Interviewer: The target is a Rieske domain-containing protein from Actinomycetes: MLKELCPVDAVATGEAARFEFASAAGNAIAIALVHSESGNWYALEDRCSHGRFKLSDGFVDEETIECTRHGAVFDLATGDPRTLPATKPVKTYPTHVRSGSVFVELDAD

The starting antibody Fv, with heavy (HC) and light (LC) chains each numbered sequentially, is: VH: QVQLVESGGGVVQPGRSLRLSCAASGFTDSDDNMHWVRQTTGKGLEWVAIIVWDGDDKYYADSVKGRLTISRDNSKNTLYLQMNSLRVEDTALYYCARDYYGDERPHRRRFIWGQGTMVTVSS VL: DIQMTQSPSTLSASVGDRVTITCRASQSVDKFVAWYQQKPGKAPNLLIYKASYLQSGVPSRFSGSGSGTEFTLTISSLQPDDFATYYCQQFYGTPTFGQGTRVEIK

Predicted structure:
Amino acid sequence: MLKELCPVDAVATGEAARFEFASAAGNAIAIALVHSESGNWYALEDRCSHGRFKLSDGFVDEETIECTRHGAVFDLATGDPRTLPATKPVKTYPTHVRSGSVFVELDAD
Amino acid sequence: QVQLVESGGGVVQPGRSLRLSCAASGFTDSDDNMHWVRQTTGKGLEWVAIIVWDGDDKYYADSVKGRLTISRDNSKNTLYLQMNSLRVEDTALYYCARDYYGDERPHRRRFIWGQGTMVTVSS
Amino acid sequence: DIQMTQSPSTLSASVGDRVTITCRASQSVDKFVAWYQQKPGKAPNLLIYKASYLQSGVPSRFSGSGSGTEFTLTISSLQPDDFATYYCQQFYGTPTFGQGTRVEIK
Repeated sequence: MLKELCPVDAVATGEAARFEFASAAGNAIAIALVHSESGNWYALEDRCSHGRFKLSDGFVDEETIECTRHGAVFDLATGDPRTLPATKPVKTYPTHVRSGSVFVELDAD
Repeated sequence: QVQLVESGGGVVQPGRSLRLSCAASGFTDSDDNMHWVRQTTGKGLEWVAIIVWDGDDKYYADSVKGRLTISRDNSKNTLYLQMNSLRVEDTALYYCARDYYGDERPHRRRFIWGQGTMVTVSS
Repeated sequence: DIQMTQSPSTLSASVGDRVTITCRASQSVDKFVAWYQQKPGKAPNLLIYKASYLQSGVPSRFSGSGSGTEFTLTISSLQPDDFATYYCQQFYGTPTFGQGTRVEIK
């Protein structure tokens, strides 16, 4: 399911923003939309450390996002942990830029 | 302000056990990671172990796996290192450290270290 | 484990000198390198995080650069407070430290 998140100028490079949706089944979905320092767009599940902290509050660079409460570093493209203490990947979602807006592909219910 | 004070070091024979403690003052947030790092004059600094805030995720250097165990008791604001089957190579000054982000903008990662407790393993 | 090799092991310098310390990793560690300062009888103190991010309260004469396998710590104008031992540390994998560089007064 393709979902429009925001205009391309809504999230500056090196920043992230949280977006929340209800699925068709009514389940909450929280996305960290990341505009990397290299200018690429990524979308990840917006949670760190068992869901207590938002990954969207993290420190963004070219290829990674760092959880500012837990210190875990995740690869933006894959969600895989890059450094300790993280051992579990975070879920990622494909992104598309179209007509000046950023879109995310959500899972079908 | 956070202060860390290690204790429990001493002189022990090879094969014996020792438990190190790290008492934290000023800890109000159990979300931080805690580390043990050791230092010798010959090998310098060596990272030993990390425990994450909830106590479930623990990681160890290969040189200590199976012999040293990190744990924490958040009700006492205390970090522990249980050291079993001690070897001469474990002789070092053992530091505990707190690993967290400050409240400033942009957030900066911080490491607060204790002063260390000396462990000497010799016959 | 990833090895970190520092050079030089000892460096003699005068107040006001520009000092450069190099650290090389045995494989790429991206930018996941930290630099620490340690004075005798004291715990290490974090100076630089992720190769180039200067920590709060660290004087601006300190700077770091590098990525991949080669990293530098630079002190632009050495001060009396800067005579200490400096360590690099990678945290791309299981953390490992360089062997240290002792900066001495000439």

Designer: All structures and outcomes here are computed predictions, not measurements.

Interviewer: What does HC N33L+D56S+Y101F with LC D30N do?

Designer: It is expected to enhance affinity and becomes the parent sequence. The pose shifts, and HC L33 and F101 trade hydrogen bonds for packing, against target P85 and R69 to G71 respectively. HC S56 grazes target H50. LC N30 gives up a salt bridge to target R82 but removes a negative charge beside E63. Better packing and less repulsion may both contribute.

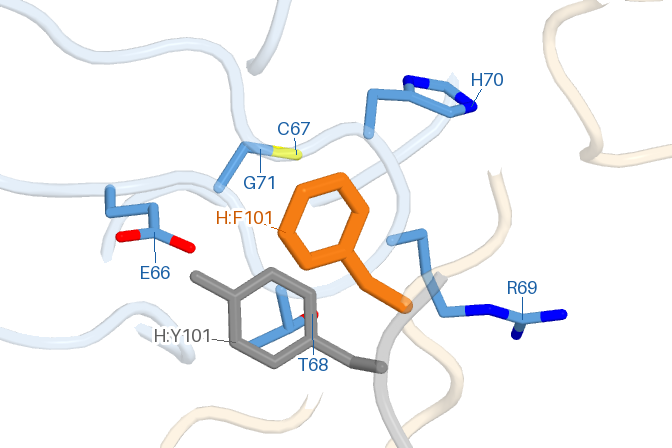
HC Y101F near target E66 to G71, with the old side chain gray, the new orange and the target blue. The close-ups each come from a single predicted structure, whose polar contacts are dashed; the text follows the consensus of the predictions, so the two can differ.

Interviewer: And HC W53Y+S56D with LC Y49I?

Designer: Predicted binding diminishes sharply, with no reliable pose. In the parent sequence, HC W53 in CDR-H2 lies against target H50 and H70, and framework LC Y49 hydrogen-bonds to target E66. Isoleucine cannot make that bond, which may contribute.

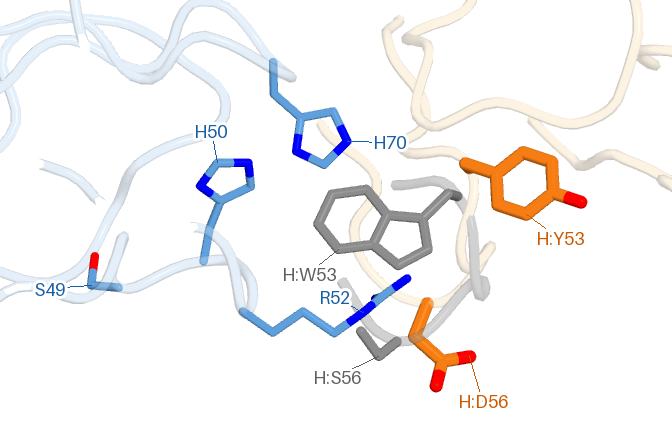
HC W53Y+S56D near target H50, R52 and H70.

Interviewer: What about HC R105N with LC Y49D+K50L?

Designer: This is expected to reduce affinity greatly, and placement is uncertain. HC R105 in CDR-H3 normally contacts target F59 and the D57 backbone, while LC Y49 and K50 engage target E66. Removing positive charges and adding an aspartate probably suits this acidic patch poorly.

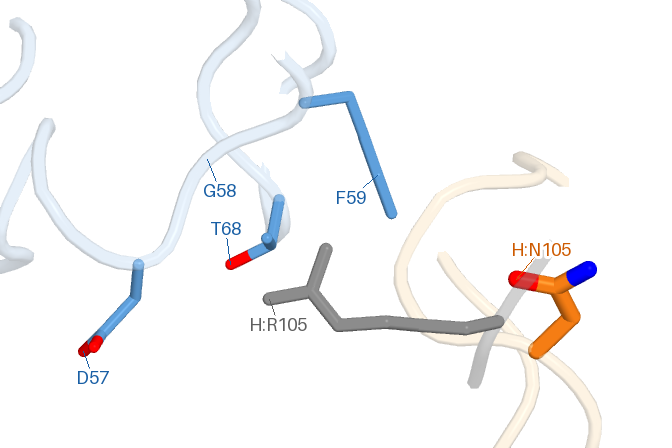
HC R105N overlaid on the parent sequence's pose, near target D57 to F59.

Interviewer: How does HC D103Y+H107I with LC Y92I fare?

Designer: It is predicted to diminish binding, without a dependable pose. Tyrosine cannot keep HC D103's salt bridge to target R69, nor isoleucine LC Y92's hydrogen bond to target R82. HC H107's contact with target F59 is also at stake.

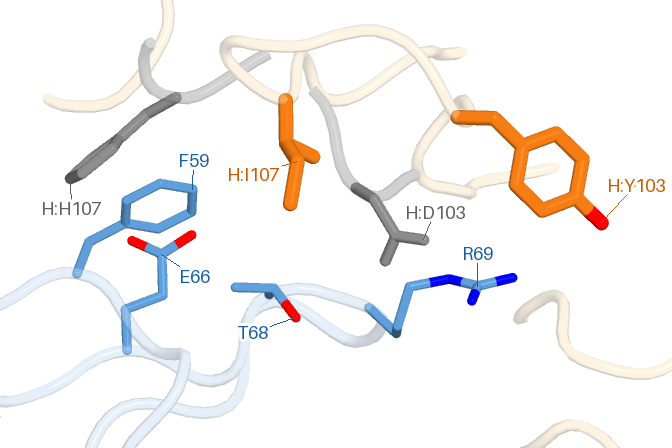
HC D103Y+H107I overlaid on the parent sequence's pose, near target F59, E66 and R69.

Interviewer: And HC V52S+Y100W?

Designer: Expected affinity is greatly reduced, and no convincing complex emerges. HC V52 only brushes target H50 and P85, as HC Y100 does target R69. Such light contacts don't explain the loss.

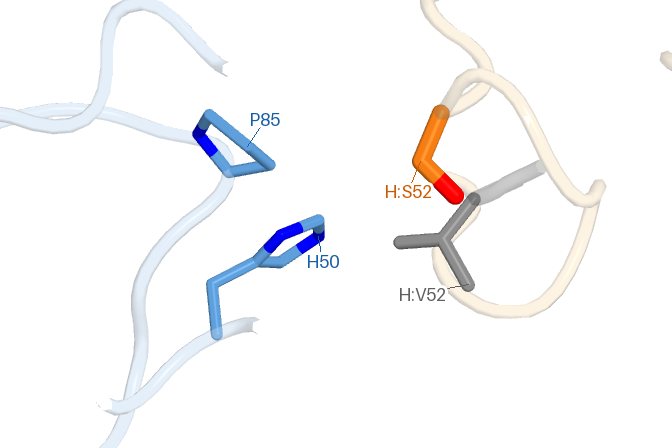
HC V52S near target H50 and P85.

Interviewer: What happens with HC D31H+D57Y+R105Y and LC Y92Q?

Designer: The variant is predicted to diminish binding. In a shifted pose, HC H31 loses the salt bridge to target R69, HC Y105 has no lasting contact, and LC Q92 touches target R82 without hydrogen bonding. HC Y57 exchanges a bond to target H50 for contacts at P85 and T87, apparently insufficient compensation.

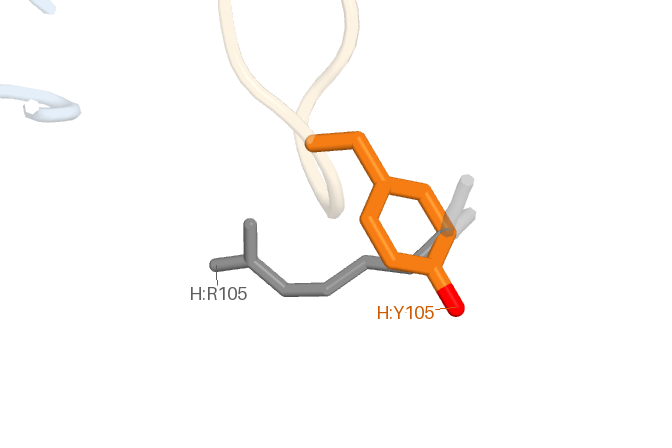
HC R105Y, with the parent sequence overlaid on the new pose and no target residue close enough to draw.

Interviewer: And HC D29F+Y100T+G102T+H107N?

Designer: This is expected to reduce affinity sharply, leaving the pose unresolved. Phenylalanine cannot preserve the salt bridge from HC D29 in CDR-H1 to target R69. The other substitutions alter CDR-H3 beside target F59, T68 and R69, where replacing glycine could restrict the loop.

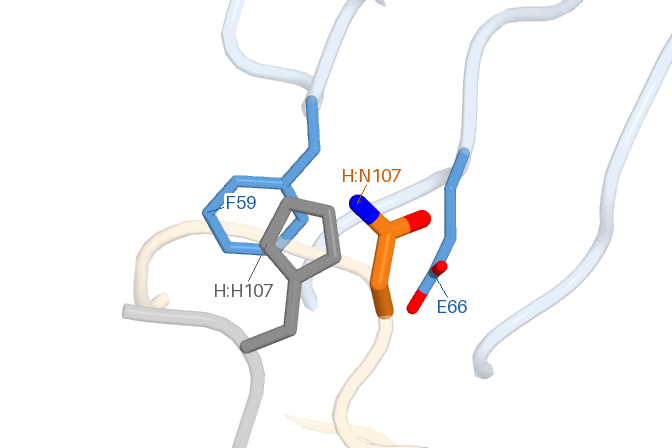
HC H107N overlaid on the parent sequence's pose, near target F59 and E66.

Interviewer: What about HC W53H with LC Y92D?

Designer: The pair is predicted to boost binding and is carried forward. HC H53 gives up tryptophan's packing against target H50 but stays against H70 and adds a hydrogen bond to it. In CDR-L3, LC D92 turns a hydrogen bond with target R82 into a salt bridge. Both look complementary, though their contributions cannot be separated.

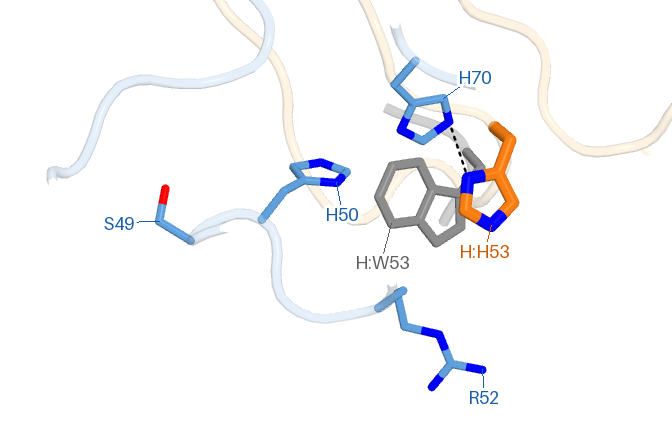
HC W53H near target H50, R52 and H70.

Interviewer: And HC F101L with LC N30D+F32V+F91Y?

Designer: Predicted binding is greatly diminished. HC L101 no longer packs against target H70, and LC V32 only skims target R82 and T83, which phenylalanine covered along with V73. LC D30 pairs with target R82 but sits near acidic E63 and D75, while LC Y91 keeps its contact with target T83. Losing the aromatic rings is a plausible cause.

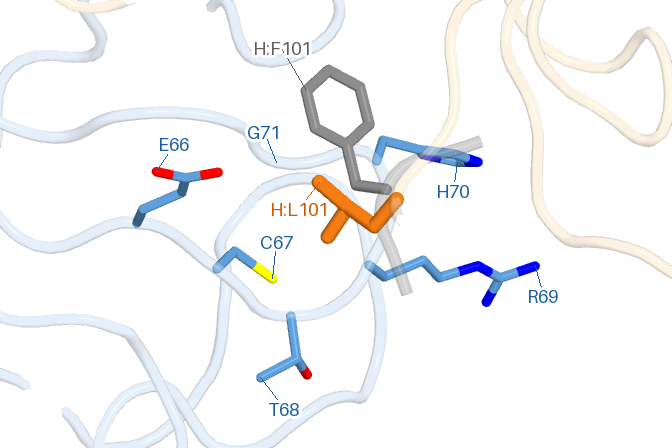
HC F101L near target E66 to G71.

Interviewer: How about HC H107N with LC N30D?

Designer: Expected affinity is essentially unchanged, so the parent sequence stays. HC N107 loses contact with target F59, while HC R108 gains a salt bridge to target E66. LC D30 swaps a hydrogen bond with target E63 for a salt bridge with R82. Gains and losses seem to cancel.

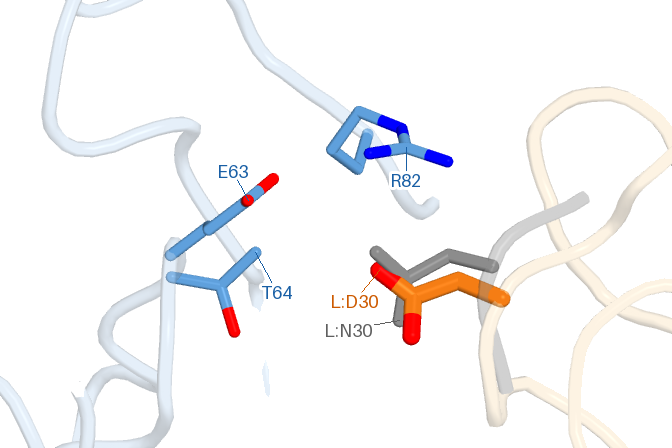
LC N30D near target E63, T64 and R82.

Interviewer: What does HC I50F+E104S do?

Designer: It is expected to reduce affinity. HC F50 gains contact with target L84 and P85, but neighboring HC V52, H53 and Y59 lose interactions with target P85 and H70, suggesting that the ring crowds CDR-H2. HC S104, like the glutamate, only grazes target F59.

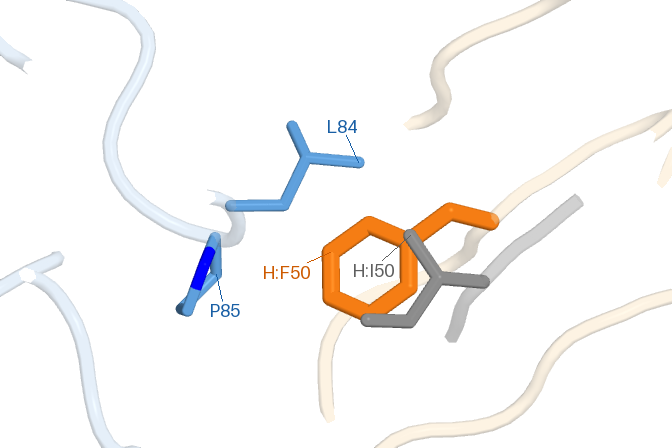
HC I50F near target L84 and P85.

Interviewer: And HC D31S+E104S+P106E?

Designer: Binding is predicted to diminish. HC S31 loses aspartate's salt bridge to target R69 and its packing against F53, and HC H53's hydrogen bond to target H70 disappears. HC S104 and E106 merely brush target F59. The missing charge pair is a likely contributor.

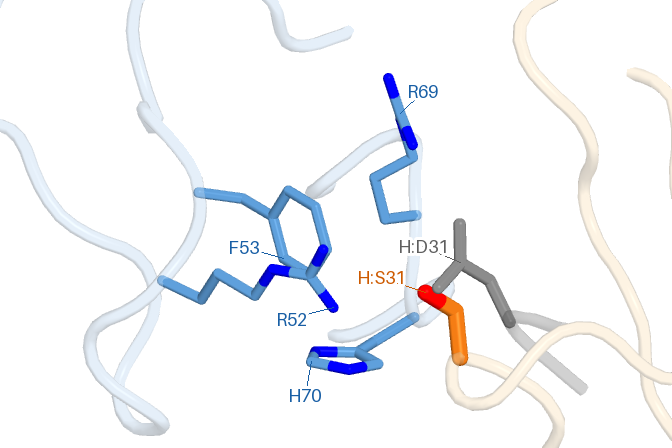
HC D31S near target F53, R69 and H70.

Interviewer: What about LC F32G+G93R?

Designer: This is expected to reduce affinity severely, with no trustworthy pose. Glycine removes the CDR-L1 ring covering target V73, R82 and T83. LC G93 makes a backbone hydrogen bond with target R82, so arginine there could add both crowding and repulsion.

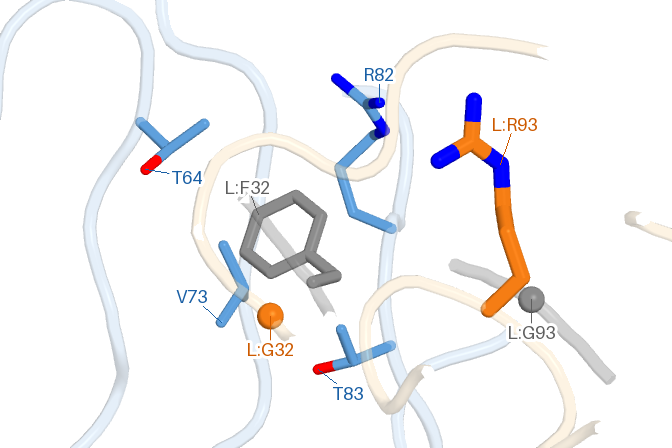
LC F32G+G93R overlaid on the parent sequence's pose, near target V73, R82 and T83.

Interviewer: And HC I50K+F101Y+D103Y?

Designer: These are predicted to diminish binding greatly, and placement is unreliable. HC K50 would put a charge beside nonpolar target L84, HC Y101 adds a hydroxyl to the ring contacting target H70 and G71, and HC Y103 forfeits the salt bridge to target R69. Any could contribute.

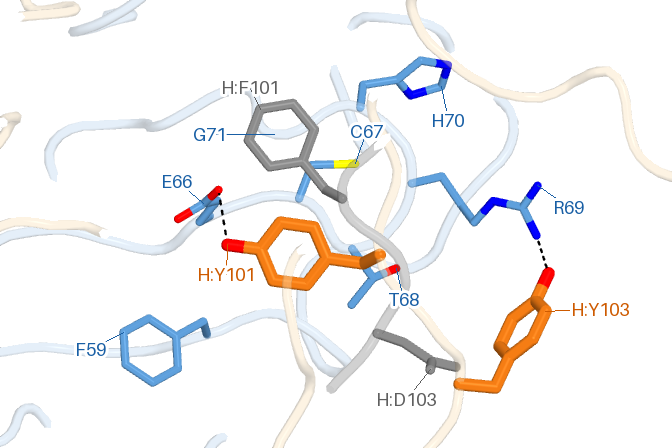
HC F101Y+D103Y near target F59 and E66 to G71.

Interviewer: How does HC E104S with LC V29I+F91Y fare?

Designer: It is expected to enhance affinity and becomes the parent sequence. The direct contacts hardly change: HC S104 grazes target F59, LC I29 grazes target R82, and LC Y91 rests against target T83. Elsewhere, HC R105 gains a bond to the target D57 backbone, LC K50 switches from target E66 to D61, and LC Y49 releases target E66. The benefit may be indirect, and HC E104S and LC F91Y also occur in poorer variants.

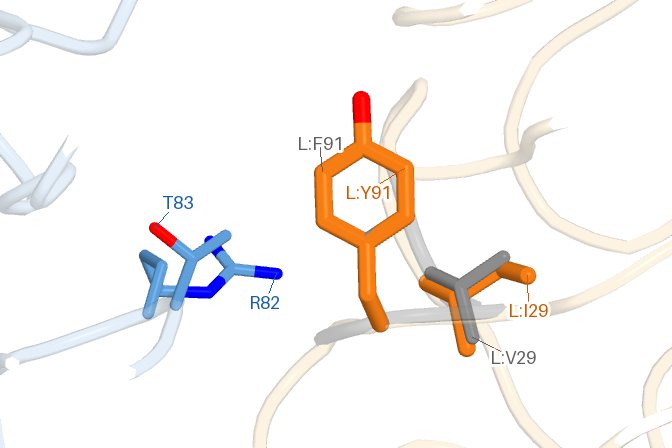
LC V29I+F91Y near target R82 and T83.

Interviewer: And HC I50F+D103E?

Designer: Predicted binding diminishes sharply. HC E103 keeps the salt bridge to target R69 but loses contact with T68. HC F50 meets target L84 as isoleucine did, yet HC V52, H53 and Y59 again lose interactions, which is consistent with crowding.

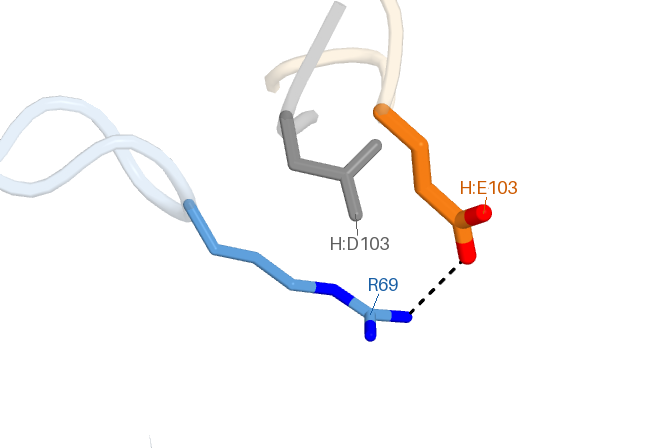
HC D103E near target R69, with the parent sequence overlaid on the new pose.

Interviewer: Which design is best overall?

Designer: The one carrying HC N33L+W53H+D56S+Y101F+E104S and LC V29I+D30N+F91Y+Y92D. Its modelled interface is confident, and it is expected to enhance affinity greatly over the start: VH: QVQLVESGGGVVQPGRSLRLSCAASGFTDSDDLMHWVRQTTGKGLEWVAIIVHDGSDKYYADSVKGRLTISRDNSKNTLYLQMNSLRVEDTALYYCARDYFGDSRPHRRRFIWGQGTMVTVSS VL: DIQMTQSPSTLSASVGDRVTITCRASQSINKFVAWYQQKPGKAPNLLIYKASYLQSGVPSRFSGSGSGTEFTLTISSLQPDDFATYYCQQYDGTPTFGQGTRVEIK

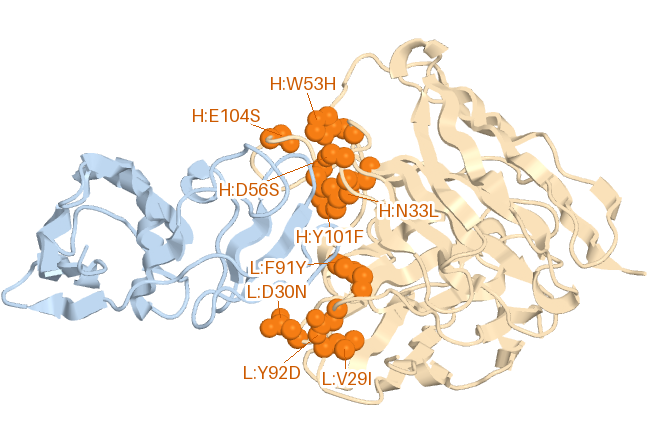
The final complex, with the target pale blue, the binder pale orange and changed side chains as orange spheres.

Interviewer: What does this target want from a binder?

Designer: The predictions favor aspartates facing its arginines: HC D31 and D103 at target R69, and LC D92 at target R82. Its acidic D61 and E62 suit lysines at LC 50 and 31, and HC R105 reaches the backbone of target D57 and G58.

They also favor close packing, with HC F101 and hydrogen-bonding H53 at target H70, LC F32 over target V73, R82 and T83, and HC L33, I50, V52 and Y59 around target L84 and P85. Glycines at HC 102 and LC 93 make backbone bonds with target R69 and R82.

Since the substitutions come in groups, the warnings are inferences: avoid removing the acids around target R69, shrinking HC F101 or LC F32, replacing those glycines, or putting bulk or charge at HC 50.